Target, the bacterial flagellar protein FliS: MNIAFARNEYTNTKTNSLSSKAENFEAISFALDQLLNSMQGLRETSDIEQKDSCFEKSLTSIYFLQKCLDFEAGGELAKNLFRVYEFSRQAVLDFVLREKGSENMDKSIEYVTLIKEGWTEIESSL

Starting binder, a nanobody (VHH) numbered sequentially along its chain: EVQLVESGGGLVQAGGSLRLSCVASGINISGRMMAWYRQPPGNERDWVATILKSITRYADSVKGRFTVSRDNAKNTLYLQMNSLEPEDTATYYCWDRDDNIWGQGTLVTVSS

Computed backbone of the complex, before any changes:
Amino acid sequence: MNIAFARNEYTNTKTNSLSSKAENFEAISFALDQLLNSMQGLRETSDIEQKDSCFEKSLTSIYFLQKCLDFEAGGELAKNLFRVYEFSRQAVLDFVLREKGSENMDKSIEYVTLIKEGWTEIESSL
Amino acid sequence: EVQLVESGGGLVQAGGSLRLSCVASGINISGRMMAWYRQPPGNERDWVATILKSITRYADSVKGRFTVSRDNAKNTLYLQMNSLEPEDTATYYCWDRDDNIWGQGTLVTVSS
């Protein structure tokens, strides 16, 4: 299974159940990409409907990424990732619901970009 | 014509509770981003709480004491205020983002 398939599964319907370990890795990659794209969309769009869509996708992606963390196996790394995702959740909530905090949105995008780069490096090691 | 009408304000002792209502007409509030603001006497208008669909967020000063909710059948936004403090004394306003409409406000006075 590849990233394009995982993205299609996420955005369309749950017509196929994918339960392999490789597919779980691709689902996390897809969620990181969707989080980055939706946070950037929140920064760039003035359209209310698009903004609300990006908001929903941001929160859904953060929820999935936090839910996938294994604190027993991951230890301090999992705790640090949770904190970054929680920072991102607060930044998105403030940006949309308070219409404030563009600086924290920019920091969040930077942090999630670094996580994605590290995740991509793991993927390349097969 | 879009209108928001707040009610439920009044005088209450510290530690008490009030529920504010904001009845909307001319729009369907279901799923819309709406918020409560308050203006303490002689001060600027401060953000209190926001709801968008089922997602809520609160100012730190009211978190755990206030709850925003809506009843789509009655086209009404609510603010449940518990454990009220004198610092909560203000005129409370509801706001609709999509049409940028404010209500007239309802006065809440919390006595010590």

The site is a helical surface of FliS. Its hydrophobic residues, including F55, L59, L93 and L97, are bordered by charged ones such as D52, E56, R89 and R98. The starting binder meets it mainly through CDR2, with further contacts from CDR1, CDR3 and the framework. All structures and binding effects described here are computed predictions rather than experimental measurements.

Each design is one mutation of the parent sequence, meaning the best binder so far. Mutations always refer to the binder.

## Design 1: R97W

R97W, in CDR3, is predicted to be strongly deleterious. The parent's arginine forms a salt bridge with target D52, and with tryptophan the model finds no reliable binding arrangement. A neutral ring cannot replace a charge pair, which may explain the loss.

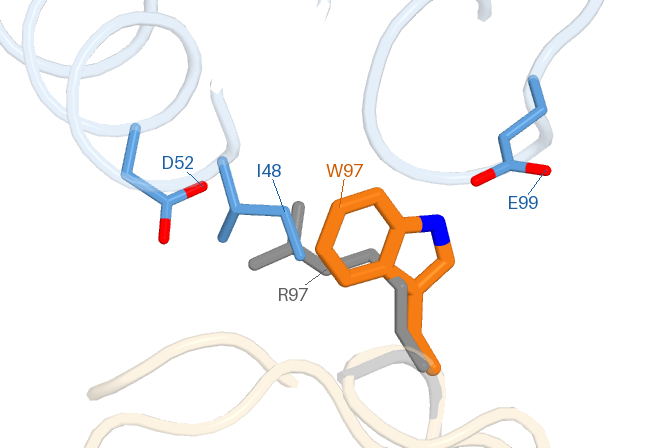
R97W overlaid on the parent's pose near target I48, D52 and E99, with the old side chain gray, the new one orange and target residues blue. Throughout, dashed lines are the polar contacts of just the one model drawn; the discussion ignores those that don't recur across predictions.

## Design 2: L52R

With L52R in CDR2, the binder is much less likely to bind, by the model. Leucine rests against target F55 and L97, whereas the arginine variant cannot be placed with confidence. A long, charged side chain probably suits this hydrophobic contact poorly.

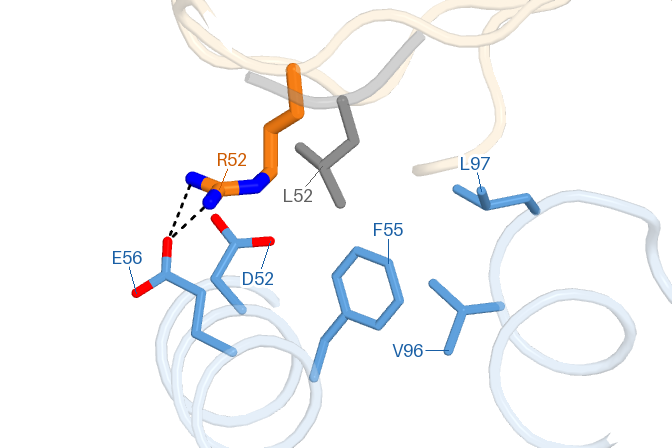
L52R with target D52, F55, E56, V96 and L97.

## Design 3: R97L

The calculation strongly disfavors R97L. Leucine has no charge to pair with target D52, and no dependable complex emerges. A smaller hydrophobic residue thus does no evident good where tryptophan failed.

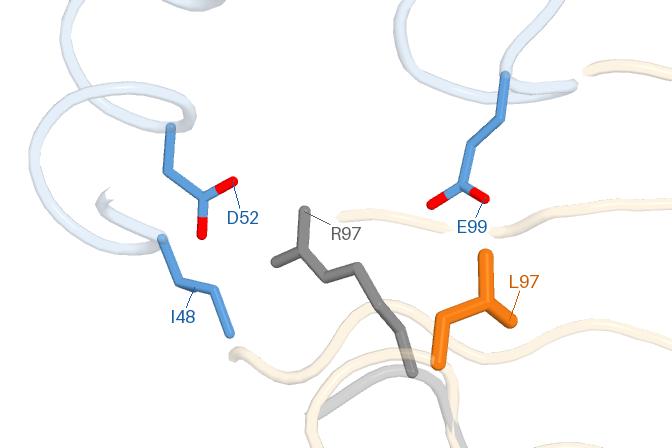
R97L overlaid on the parent's pose, beside target I48, D52 and E99.

## Design 4: R57I

R57I, in CDR2, is predicted to be roughly neutral, so the parent sequence stays. Arginine hydrogen-bonds to target Q90, forms a salt bridge with D94 and lies against L93 and L97. Isoleucine instead contacts target F55, L59 and L93, and the binder shifts.

Binder M33 moves from target L97 to F55, and binder T50 and L52 lose their hydrogen bond and packing, respectively, with target L97. In exchange, framework Y37 hydrogen-bonds to that leucine's backbone and framework D46 pairs with target R98. The gains and losses appear to cancel.

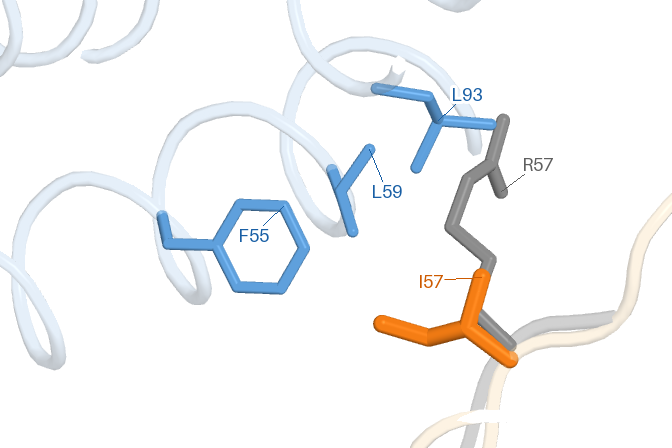
R57I with target F55, L59 and L93, the old binder overlaid on the new pose.

## Design 5: L52F

L52F is favored by the calculation and becomes the parent sequence. Where leucine touched target F55 and L97, phenylalanine lies against D52, F55 and E56. The broad ring plausibly covers more of this helix, meeting the aromatic F55 and the carbon portions of the two acidic residues.

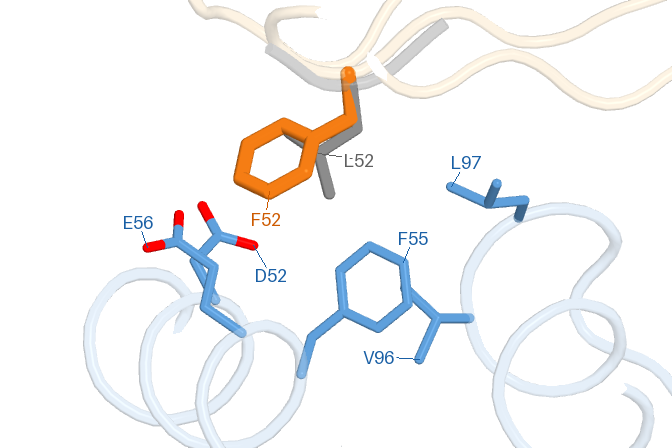
L52F with target D52, F55, E56, V96 and L97.

## Design 6: R57D

R57D is predicted to be highly beneficial and joins L52F in the parent sequence. Arginine's contacts with target Q90, D94 and L97 give way to a salt bridge with R89 and a hydrogen bond to Y63. The aspartate also packs against R89 and keeps contact with L93.

The binder shifts, again gaining the contacts of its M33 with target F55, Y37 with the L97 backbone and D46 with R98. Target L97 loses its contact with M33 and its hydrogen bond to T50, and binder I55 leaves target F55. R57I made the same three gains with no net benefit, so aspartate's own polar contacts probably matter, although that design also lacked F52.

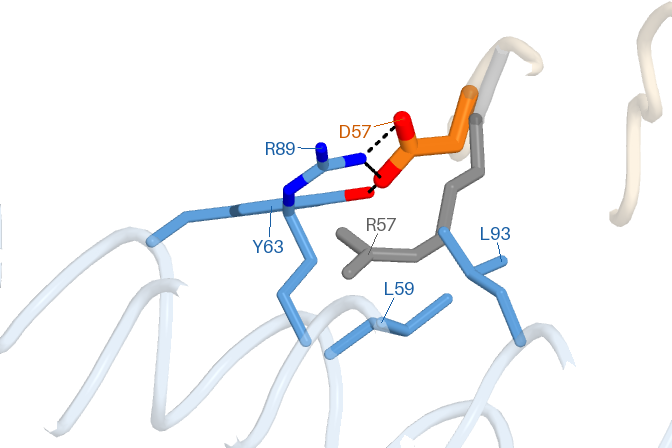
R57D with target L59, Y63, R89 and L93, the old binder overlaid on the new pose.

## Design 7: F52R

F52R is far inferior by the score. The ring's contacts with target D52, F55 and E56 go, and the model settles on no trustworthy pose. Two nearby acids might seem to invite arginine, but it fares badly in both backgrounds, suggesting that nonpolar packing matters more here.

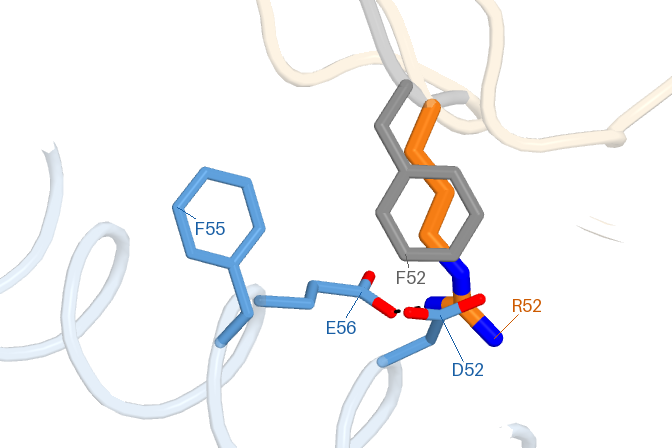
F52R with target D52, F55 and E56.

## Design 8: R97S

R97S makes binding much less likely, by the model. Serine is short and uncharged, so it cannot reproduce the salt bridge to target D52, and the binder's placement becomes uncertain. Being polar is apparently not enough.

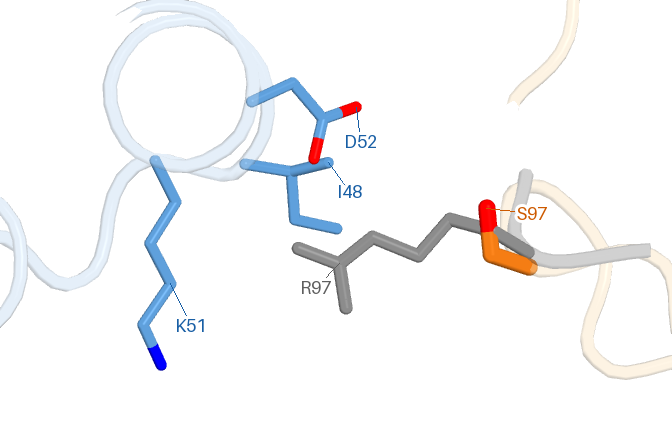
R97S overlaid on the parent's pose, beside target I48, K51 and D52.

## Design 9: D57M

D57M is strongly disfavored by the calculation. Methionine gives up the bonds to target Y63 and R89 and lies along L93, D94, L97 and R98 as the binder shifts. The salt bridge from binder D46 to target R98 is lost, as are the contacts of binder W47 with target L93 and binder I55 with target E56. The new packing seems a poor exchange for aspartate's polar bonds.

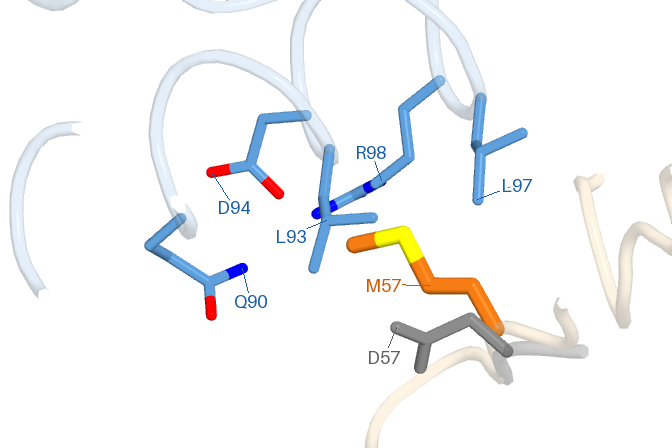
D57M with target Q90, L93, D94, L97 and R98, the old binder overlaid on the new pose.

## Design 10: R97K

The mutation R97K is predicted to be very deleterious. Lysine keeps the positive charge that pairs with target D52, yet yields no credible complex. Charge alone therefore does not explain this position. Arginine's longer reach and flat guanidinium group, which can make two hydrogen bonds to a carboxylate, may be what counts.

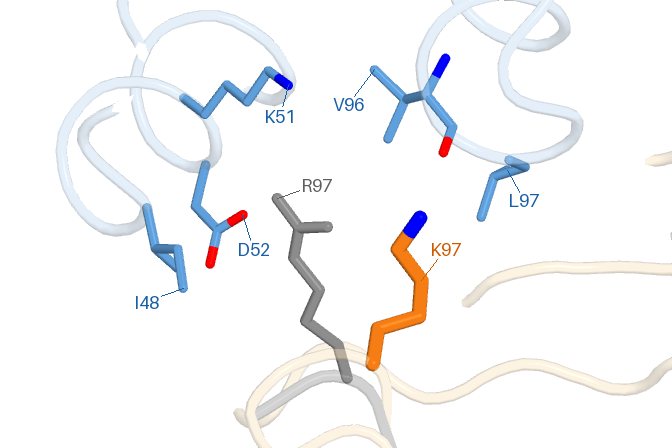
R97K overlaid on the parent's pose, beside target I48, K51, D52, V96 and L97.

## Design 11: F52N

By the score, F52N is much inferior to the parent. Asparagine only grazes target D52 and F55, where phenylalanine packed against both and against E56. Binder K53 and I55 lose packing with target E56 and T60, respectively, although binder M33 regains target L97. The smaller, polar side chain probably leaves this part of the interface underfilled.

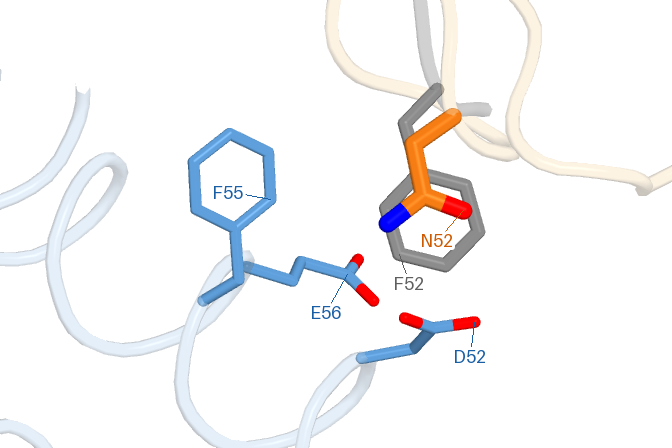
F52N with target D52, F55 and E56.

## Design 12: R97E

The calculation weighs heavily against R97E. Glutamate replaces the partner of target D52 with a like charge, and no convincing pose results. Repulsion may contribute, but uncharged replacements also fare badly, so losing arginine could be explanation enough.

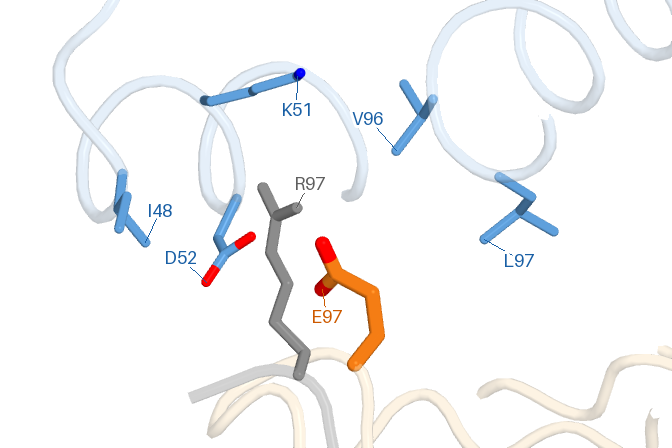
R97E with target I48, K51, D52, V96 and L97.

## Design 13: M33R

M33R, in CDR1, leaves the binder far less likely to bind, by the model. In the parent, methionine sits against target D52 and F55, the same residues that binder F52 touches. With arginine the complex is no longer confidently predicted. A charged group may be hard to bury against F55, even with an acid close by.

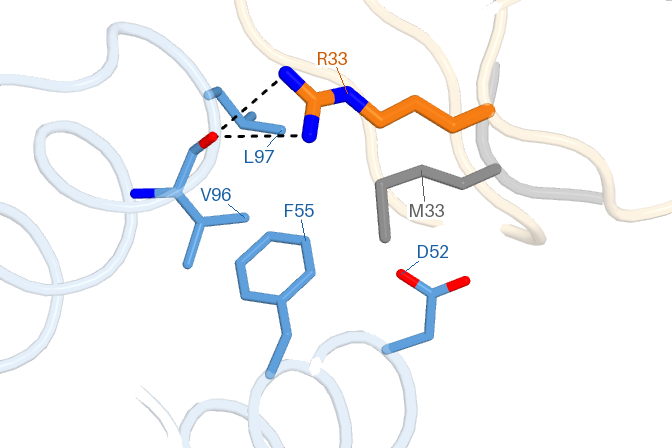
M33R with target D52, F55, V96 and L97.

## Design 14: D98S

D98S, in CDR3, is predicted to be beneficial and is carried into the parent sequence. The aspartate, which touched target I48 in the starting binder, by now sits close to the like charge of target D52. Serine makes no persistent target contact, but neighboring binder R97 adds packing against D52 to its salt bridge. The gain likely comes from removing repulsion and letting that arginine settle.

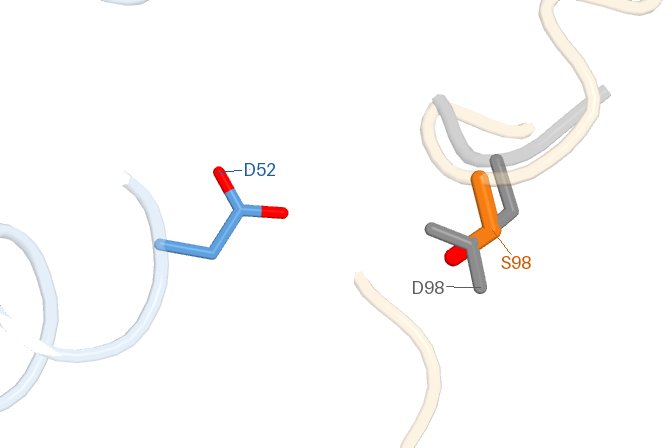
D98S with target D52.

## Design 15: R97A

R97A is far inferior by the score. Alanine's methyl group offers neither the salt bridge nor the reach of arginine at target D52, and the model cannot place the binder reliably. Removing the neighboring acid has evidently not made the arginine dispensable.

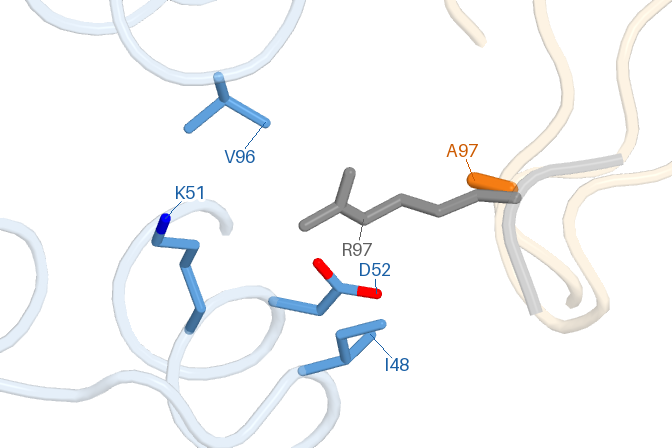
R97A overlaid on the parent's pose, beside target I48, K51, D52 and V96.

## Design 16: F52E

F52E is predicted to be severely deleterious. Glutamate replaces the ring's packing with a negative charge close to target D52 and E56. Binder M33 trades target D52 for L97, and binder K53 stops packing against target E56. Repulsion probably compounds the loss of nonpolar surface that this variant shares with the arginine and asparagine ones.

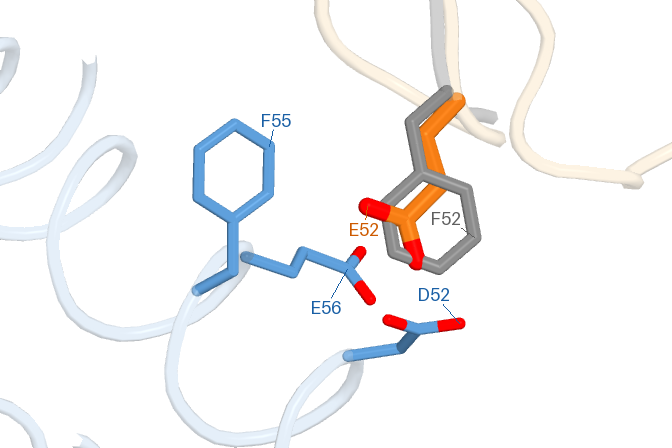
F52E with target D52, F55 and E56.

## Design 17: D57Y

The calculation strongly disfavors D57Y. Tyrosine contacts target F55, L59 and L93 but lacks aspartate's bonds to Y63 and R89. Binder F52 and I55 both lose target E56, and I55 also loses L59. The ring may crowd its CDR2 neighbors, and as with methionine, hydrophobic contact does not appear to replace the polar bonds.

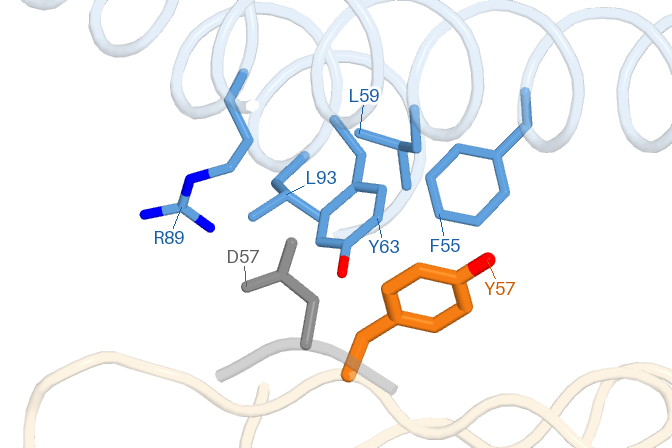
D57Y with target F55, L59, Y63, R89 and L93.

## The resulting binder

The best sequence overall is design 14, which combines L52F, R57D and D98S. It is far superior to the starting binder by the score, and its interface is confidently predicted.

Final sequence: EVQLVESGGGLVQAGGSLRLSCVASGINISGRMMAWYRQPPGNERDWVATIFKSITDYADSVKGRFTVSRDNAKNTLYLQMNSLEPEDTATYYCWDRSDNIWGQGTLVTVSS

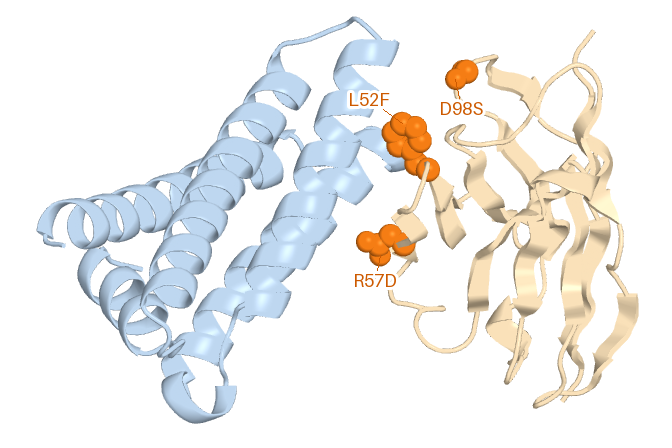
The whole final complex, with the target pale blue, the binder pale orange and side chains that differ from the start as orange spheres.

## What the predictions favor

Around target D52, the predictions favor arginine at binder position 97, where no replacement tried, even lysine, gives a confident complex. Next door at position 98, neutral serine is preferred to an acid.

Around target F55, they favor nonpolar side chains. Phenylalanine is preferred to leucine at binder position 52, while arginine, asparagine and glutamate all do badly despite the charged surroundings. Methionine at position 33 shares this patch and is much preferred to arginine, the only alternative tried.

At target Y63 and R89, they favor a short acid at binder position 57. Aspartate does far better than arginine, methionine or tyrosine, and isoleucine only matches arginine.

Several unmutated positions complete the modelled interface, though their importance is untested. In CDR2, K53 pairs with target E56, I55 rests on E56, L59, T60 and Y63, and T50 touches L97. From the framework, Y37 bonds to the target L97 backbone, W47 covers L93, L97 and R98, and D46 pairs with R98. Binder D60 bonds to target R89 and Q90 but lies near the like charge of E86, as binder K63 does with target R89.

Overall, the predictions argue against placing acids beside target D52 and E56, putting polar or charged groups on the F55 patch, or giving up the salt bridges to D52 and R89 for hydrophobic bulk.